Target, a MerR family transcriptional regulator from Actinomycetes (possibly a single domain of it): MLRIGELAARSDVSVRSLRYYEEQGLLCSVRDPGGRRRFAPEAVARVGLIQRLYGAGLCSSKIGELLPALEEASPGGAPQLRSALSVELRRLDGMIRDLESARAELRSVMDTFAPASPATRAS

Starting binder, a 119-residue nanobody numbered sequentially along the chain: QVQLAETGGGLVQPGGARTLSCAASESDIKLNIMGWYRQAPGKPRELVAEIFSRGTTVYGDSLKGRFTISRDNAANTVNLQMNNLAPEDTALYYCNAVRFRFGKEYDYWGQGTQVTVSS

In silico complex, binder last:
């Protein structure tokens, strides 16, 4: 059983992050008689998955839905898991397109009101 | 960008009480953690208390029982009630907030509010 500081060191994340994951229902601990959190050694791998899924832009709720399947799946194993991840990928693609469009629109506004360089004004 | 504004600092008598308050500039952004740190002259900054969005609290080791942290998630405000203040509590108190985005931890800090406990 690992204390929260040991889990943080082995997972290369902050203790604050681990407490956040627990508050979100993604990570579970038991309490010892002194009230301190203890984690199974398998929690190191679980924290790694949580970090990767947050890094991929998933919210805590979706991560909680996917973690059981991810922990049980062999490489290439679960078609329903792959389908769910594909949905999230398409959402990210849509967000990228929207942000690219917004950035282009702002640049157009800037070009209308602010020349790219101070030109000599001969008029 | 999130800006944090502390209030409630000042001079207080030993044994006295004081409440520090901090408000975030944007109330519609989810701040996963809010809290307070302090720094006395010549010492490192240390955790006083922090509170998560669902109400879980963490206190610095030497501060349990005298200080109470609370937050209002809708207003993005955090309060620190300090009781039985002593000269060793004299420090610059900083509001802190944390946002998690894409697995990354982003810290925001206030400018600090001075609490001075005089004899």
């Amino acid at each position: 059983m690992l204390r929260i500081g040991e889990l943080a060191a082995r997972s290369d994340v902050s203790v604050r992050s681990l407490r956040y994951y627990e508050e979100q229902g993604l990570l579970c601990s038991v309490r010892d008689p002194g009230g301190r959190r203890r984690f199974a050694p398998e929690a190191v791998a679980r924290v790694g998955l949580i970090q990767r899924l947050y890094g991929a832009g998933l919210c805590s709720s979706k991560i909680g839905e996917l973690l059981p399947a991810l922990e049980e799946a062999s490489p290439g194993g679960a078609p329903q898991l792959r389908s769910a991840l594909s949905v999230e990928l398409r959402r990210l693609d849509g967000m990228i397109r929207d942000l690219e469009s917004a950035r282009a629109e702002l640049r157009s506004v800037m070009d209308t009101f602010a020349p790219a360089s101070p030109a000599t004004r001969a008029s | 960008q999130v800006q944090l504004a502390e209030t409630g600092g000042g001079l207080v008598q030993p044994g006295g009480a004081r409440t520090l308050s901090c408000a975030a500039s944007e109330s519609d952004i989810k701040l996963n953690i809010m809290g307070w740190y302090r720094q006395a002259p010549g010492k490192p900054r240390e955790l006083v208390a922090e509170i998560f969005s669902r109400g879980t609290t963490v206190y610095g080791d030497s501060l349990k029982g005298r200080f109470t942290i609370s937050r209002d998630n809708a207003a993005n405000t955090v309060n620190l009630q300090m009781n039985n203040l002593a000269p060793e509590d004299t420090a610059l108190y900083y509001c802190n907030a944390v946002r998690f985005r894409f697995g990354k931890e982003y810290d925001y800090w206030g400018q600090g509010t001075q609490v001075t406990v005089s004899s």

The site centers on the target helix carrying R16, S17, R19, Y20, E23 and Q24, with S14 just before it and a second patch around Y54 to G57. At the start, binder E50, E105 and D107 form salt bridges with target R16, while binder N32, F52 and F100 gather around target Y20. All structures and outcomes here come from prediction, not measurement, and real binding may differ. The starting binder is the first lead.

The V58Q/E105Y mutant's interaction with the target is predicted to suffer. Binder V58 only grazes target R19, but E105 in CDR3 hydrogen-bonds to target S14 and pairs with R16. Tyrosine gives up that negative charge, a plausible cost, though the mutant cannot be placed reliably enough to check.

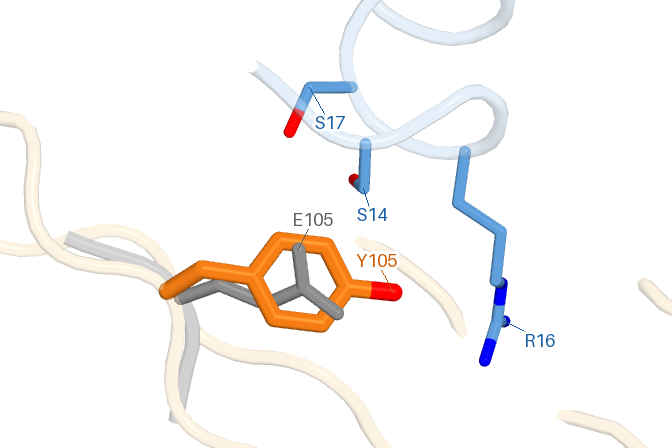
E105Y beside target S14, R16 and S17, with the old side chain gray, the new one orange and the target's residues blue. Here and below, any dashes link polar atoms that lie close in one sampled model; the discussion ignores those that don't recur across predictions.

Carrying F52L/G103D, the binder is expected to bind about as well as the current lead. In CDR2, the smaller leucine keeps target Y20 and E23 but loses R19. In CDR3, aspartate rests against target Q51, Y54 and G55, which glycine hardly reached. Gains and losses may cancel, and neither swap is kept.

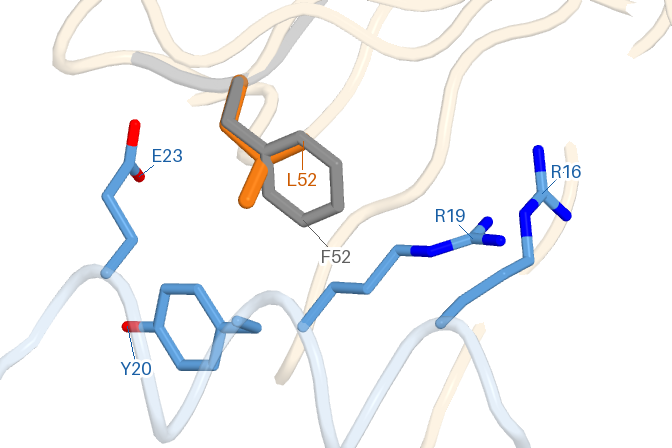
F52L with target R16, R19, Y20 and E23.

The model says I33L/F102L leaves the interface about as strong as before. Leucine at CDR1 position 33 lies against target R16 just as isoleucine did. Binder L102 only brushes the patch where F102 met target G57, apparently at little cost in this pairing. The lead is unchanged.

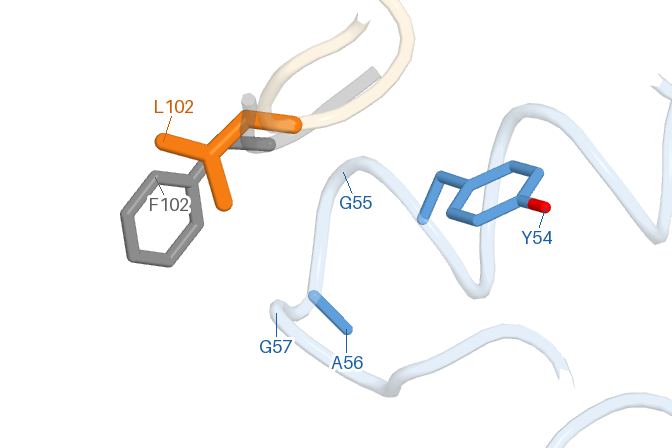
F102L with target Y54, G55, A56 and G57.

If we introduce I33L/F52I/F100D/G103Y, we see much looser predicted binding. No dependable pose emerges. The mutant removes the binder's F52 and F100 rings from around target Y20 and puts a charge where F100 lay. That could spoil a nonpolar contact, but the swaps cannot be judged separately.

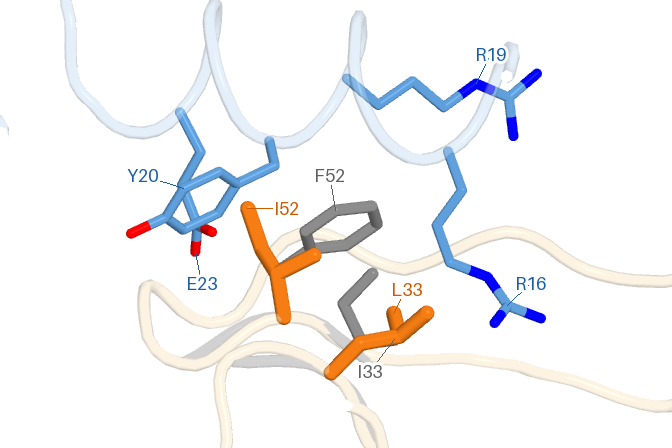
F52I and I33L, laid onto the earlier design's pose, with target R16, R19, Y20 and E23.

What S53G/G103Y does to computed binding is reduce it sharply. Binder S53 has only marginal contact with target E23, as does G103 with target Q51, Y54 and G55, so the old contacts explain little, and the new pose is uncertain. Adding a glycine to one loop and removing one from another may alter their shapes.

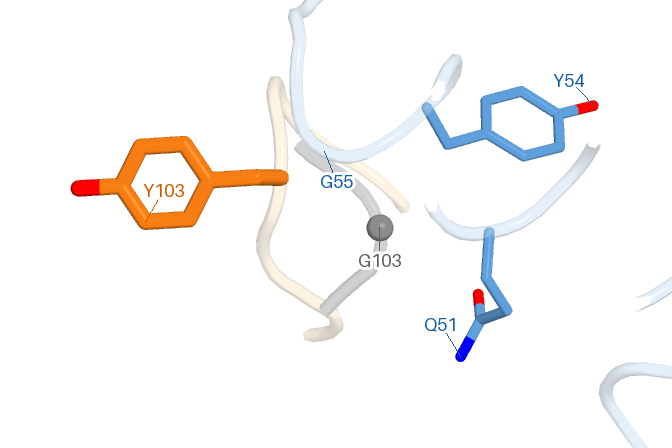
G103Y, laid onto the earlier design's pose, with target Q51, Y54 and G55.

In simulations of the complex, S53K/F100Y/G103H/E105Q is predicted to bind far less favorably than the current lead. Again the binder finds no trustworthy placement. Its Q105 can hydrogen-bond but cannot form a salt bridge with target R16, and H103 puts another ring in place of glycine. Either could contribute, as could the other swaps.

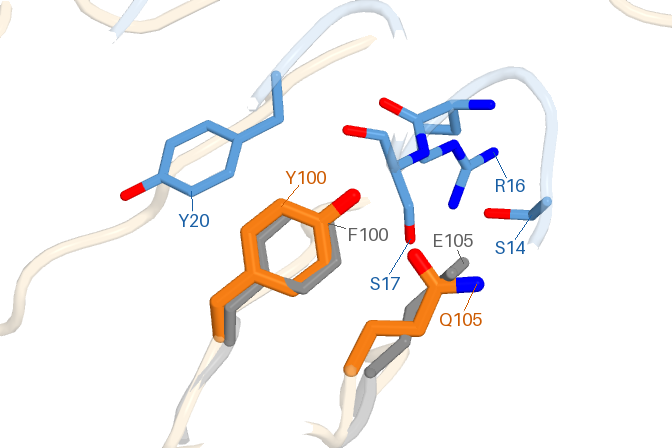
E105Q and F100Y, laid onto the earlier design's pose, with target S14, R16, S17 and Y20.

With V58Y/V98W, the predicted interaction benefits. In CDR3, V98 touched only target R16, whereas the broad tryptophan ring covers R16, S17 and Y20. Binder F100 shifts from target S17 toward Y21 and Y54, and binder N96 gains a hydrogen bond to target R16 as Y37 loses its own. Binder Y58 merely skims target R19 and R37, so W98 seems the likelier contributor, though it is not tested alone. This mutant becomes the current lead.

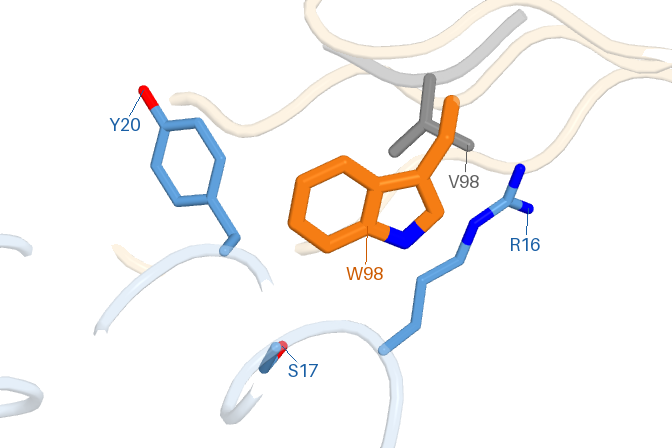
V98W with target R16, S17 and Y20.

Carrying F52I/Y58W/F102I/G103D, the binder is modelled to bind far worse than the current lead. Its pose cannot be pinned down. Branched isoleucines replace the flat rings that met target Y20, E23 and G57, and may fit those surfaces poorly. G103D appeared earlier in a neutral mutant, so it is not always harmful.

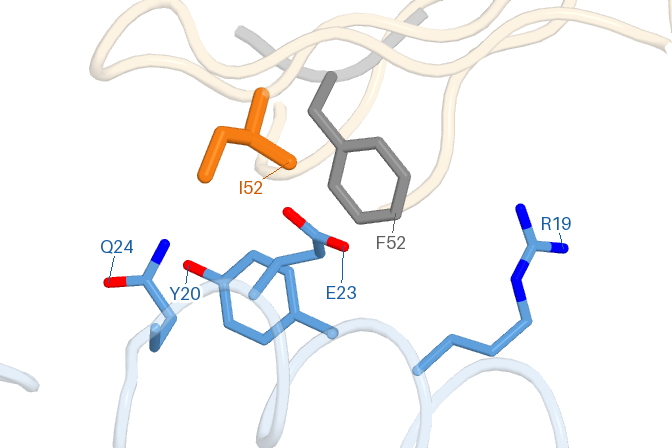
F52I with target R19, Y20, E23 and Q24.

The model says I33Y/D107E weakens the interface. Binder Y33 still lies against target R16, and the longer E107 keeps the salt bridge to it. Elsewhere, binder E50 loses its bridge to R16 and F100 leaves target Y20. Those losses may outweigh new hydrogen bonds from binder Y37 to target R16 and between the backbones of binder G103 and target Y54.

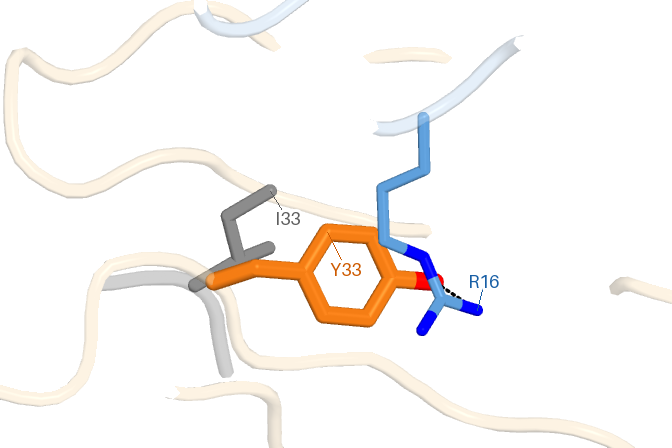
I33Y with target R16.

If we introduce N32D/I33Y/F100M/D107E, the expected result is tighter binding. Binder D32 keeps the hydrogen bond to target Y20, Y33 now hydrogen-bonds to target R16, and flexible M100 lies against target Y20 and Y54. Binder E50 leaves R16 and pairs with target R19. Since I33Y/D107E alone lost ground, N32D, F100M or both make the difference. Perhaps methionine fits better beside W98, or the carboxylate accepts the tyrosine's hydrogen bond more strongly. This is now the current lead.

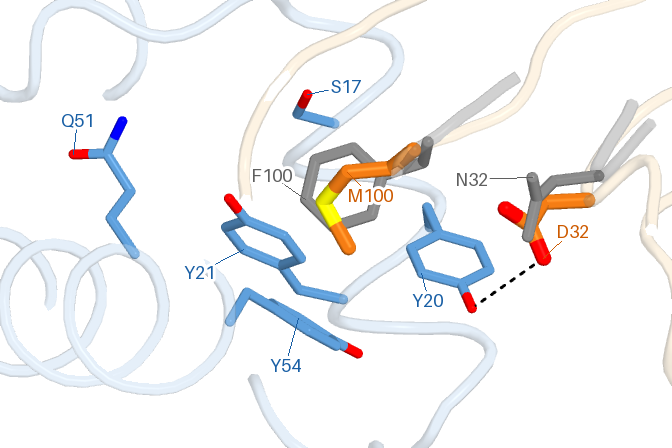
F100M and N32D with target S17, Y20, Y21, Q51 and Y54.

What Y33V/Y58V/W98V/M100F does to predicted binding is reduce it. The valines give up hydrogen bonds that binder Y33 and Y58 make in the current lead, to target R16 and R37 respectively, along with W98's reach to target S17 and Y20. Binder F100 covers some of that surface but no longer meets target Y54. Small side chains seem to leave this face underfilled.

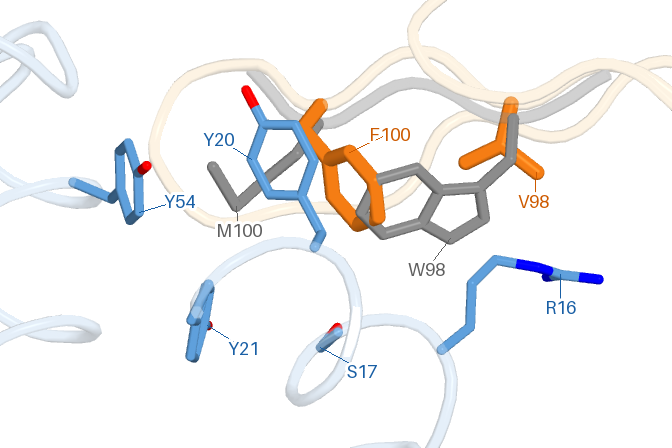
M100F and W98V with target R16, S17, Y20, Y21 and Y54.

In simulations, S53N/F102I is predicted to bind less favorably than the current lead. Binder N53 stays at the fringe of the site, while I102 only grazes the patch where F102 rested on target A56 and G57. Binder Y33 also loses its hydrogen bond to target R16. A flat ring may suit these small target residues, although leucine was tolerated in an earlier mutant.

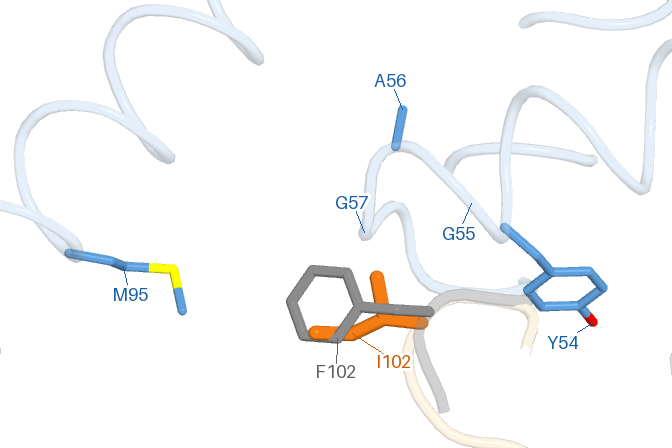
F102I with target Y54, G55, A56, G57 and M95.

The interaction between the target and Y33W/S53D/Y58F/F102Y is predicted to suffer. Binder W33 spreads across target R16, R19 and E23 but loses the hydrogen bond to R16, and F58 lacks the hydroxyl that bonded to target R37. Binder D53 makes no lasting contact, Y102 keeps only target G57, and D32 loses its bond to target Y20. Aromatic bulk apparently does not replace these polar links.

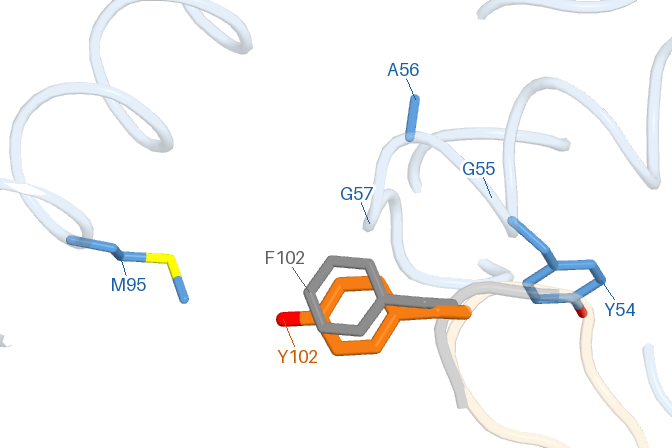
F102Y with target Y54, G55, A56, G57 and M95.

Carrying F52Y/R54E/Y58F/F102Y, the binder is expected to bind worse than the current lead. Binder R54 in CDR2 lies along target E23 and Q24 and hydrogen-bonds to both. Glutamate there drops out of contact, possibly repelled by E23. Binder Y52 gains a hydrogen bond to target Q24 but leaves R19, while F58 and Y102 lose target R37 and A56 respectively.

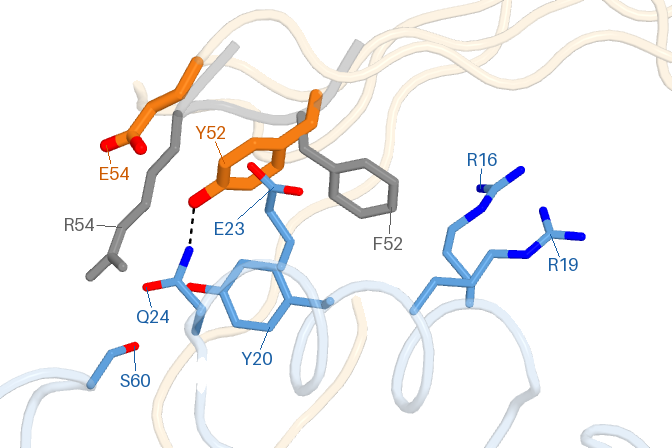
F52Y and R54E with target R16, R19, Y20, E23, Q24 and S60.

The model says D32S/S53P/R54G/Y58N weakens the interface. Binder S32 still touches target Y20 but no longer hydrogen-bonds to it. In CDR2, P53 has no stable contact, G54 loses the arginine's hold on target E23 and Q24, and N58 falls short of target R37. Shorter side chains seem unable to span these gaps, and proline may also reshape the loop.

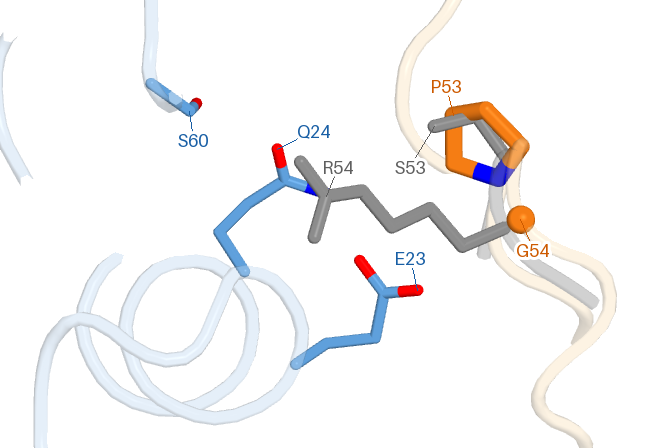
R54G and S53P with target E23, Q24 and S60.

If we introduce F52W/E105D, predicted binding holds roughly steady. Binder W52 keeps target R19, Y20 and E23 and adds R16. The shorter D105 retains the hydrogen bond to target S14 but not the one E105 now makes to S17. Binder D32 and Y33 also lose their hydrogen bonds, perhaps offsetting the larger ring. The current lead stays.

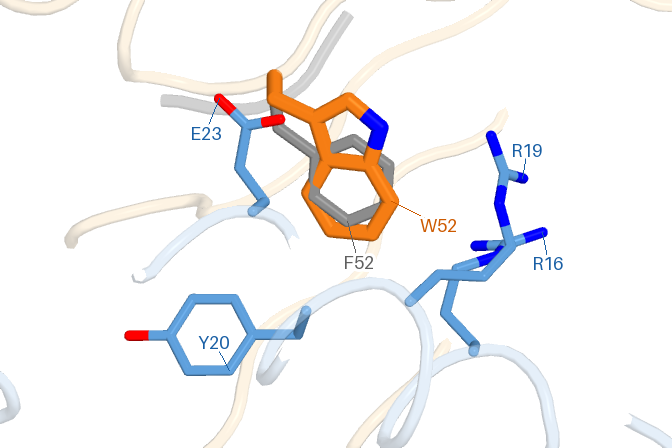
F52W with target R16, R19, Y20 and E23.

What Y33R/F52Y/S53G/E105F does to modelled binding is reduce it greatly. Binder R33 leaves target R16, as might be expected of like charges. Binder Y52 retains only target E23, and G53 has no steady contact. Binder F105 lies against target R16, S17 and Y20 but cannot hydrogen-bond to S14 or S17, and E50 loses its salt bridge to target R19.

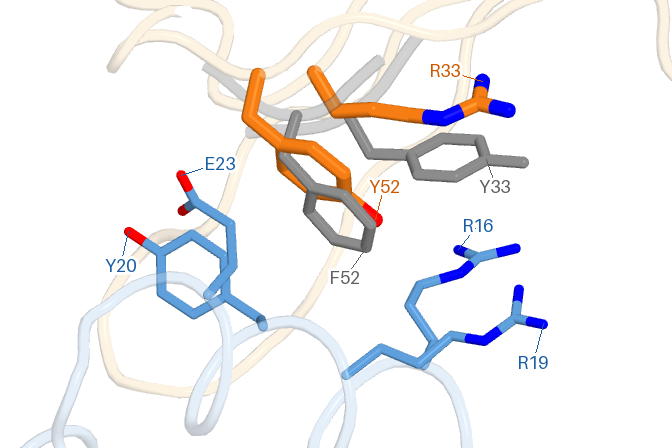
F52Y and Y33R with target R16, R19, Y20 and E23.

In simulations, E50R/F52L/Y58L/G103V is computed to bind far less favorably than the current lead. Binder R50 trades the salt bridge to target R19 for one to E23, but brings positive charge close to target R16, a likely penalty. Binder L52 keeps only target Y20, L58 leaves target R19 and R37, and Y33 loses its bond to R16. New contact between binder V103 and target Q51 and Y54 does not compensate.

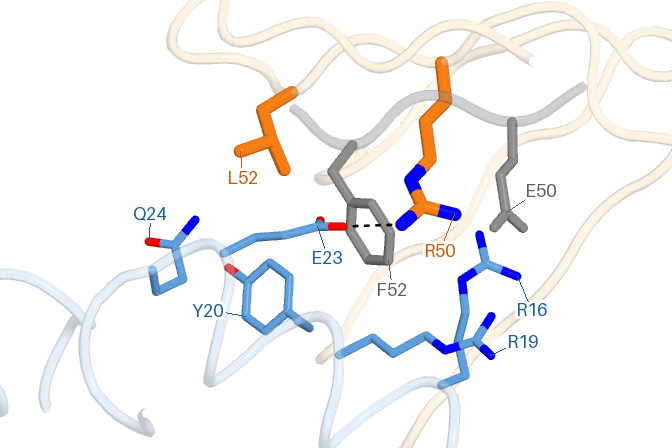
F52L and E50R with target R16, R19, Y20, E23 and Q24.

The best design overall is N32D/I33Y/V58Y/V98W/F100M/D107E. It is predicted to bind far better than the start, with moderate confidence in the modelled interface.

Final binder: QVQLAETGGGLVQPGGARTLSCAASESDIKLDYMGWYRQAPGKPRELVAEIFSRGTTYYGDSLKGRFTISRDNAANTVNLQMNNLAPEDTALYYCNAWRMRFGKEYEYWGQGTQVTVSS

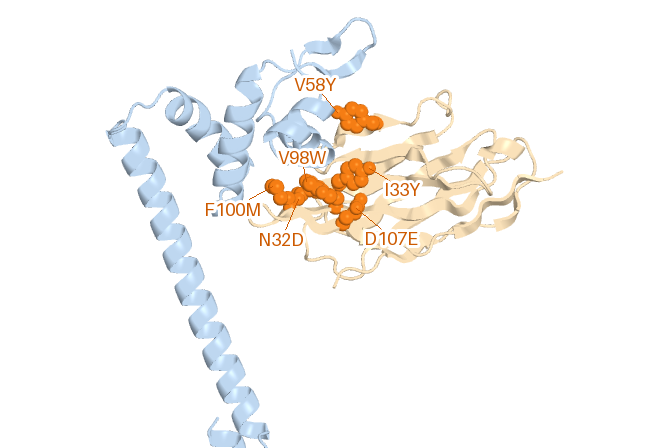
The final complex, target pale blue and binder pale orange, with side chains that differ from the start as orange spheres.

The predictions favor a binder that surrounds target R16 with an acid and hydrogen-bond partners: E107, Y33, Y37 and N96. They favor covering target Y20 with large nonpolar side chains, namely F52, W98 and M100, with D32 supplying a hydrogen bond. At the edges, the preferred binder has E50 for target R19, an acid at 105 for target S14, R54 for target E23 and Q24, Y58 for target R37, and F102 over target A56 and G57.

The modelled results argue against positive charge near target R16, removing the acid at binder 105, replacing binder S53 or R54, and putting a ring at binder 103. Because the swaps come in groups, these preferences are inferences, and context matters: I33Y/D107E lowers predicted binding alone yet belongs to the best design.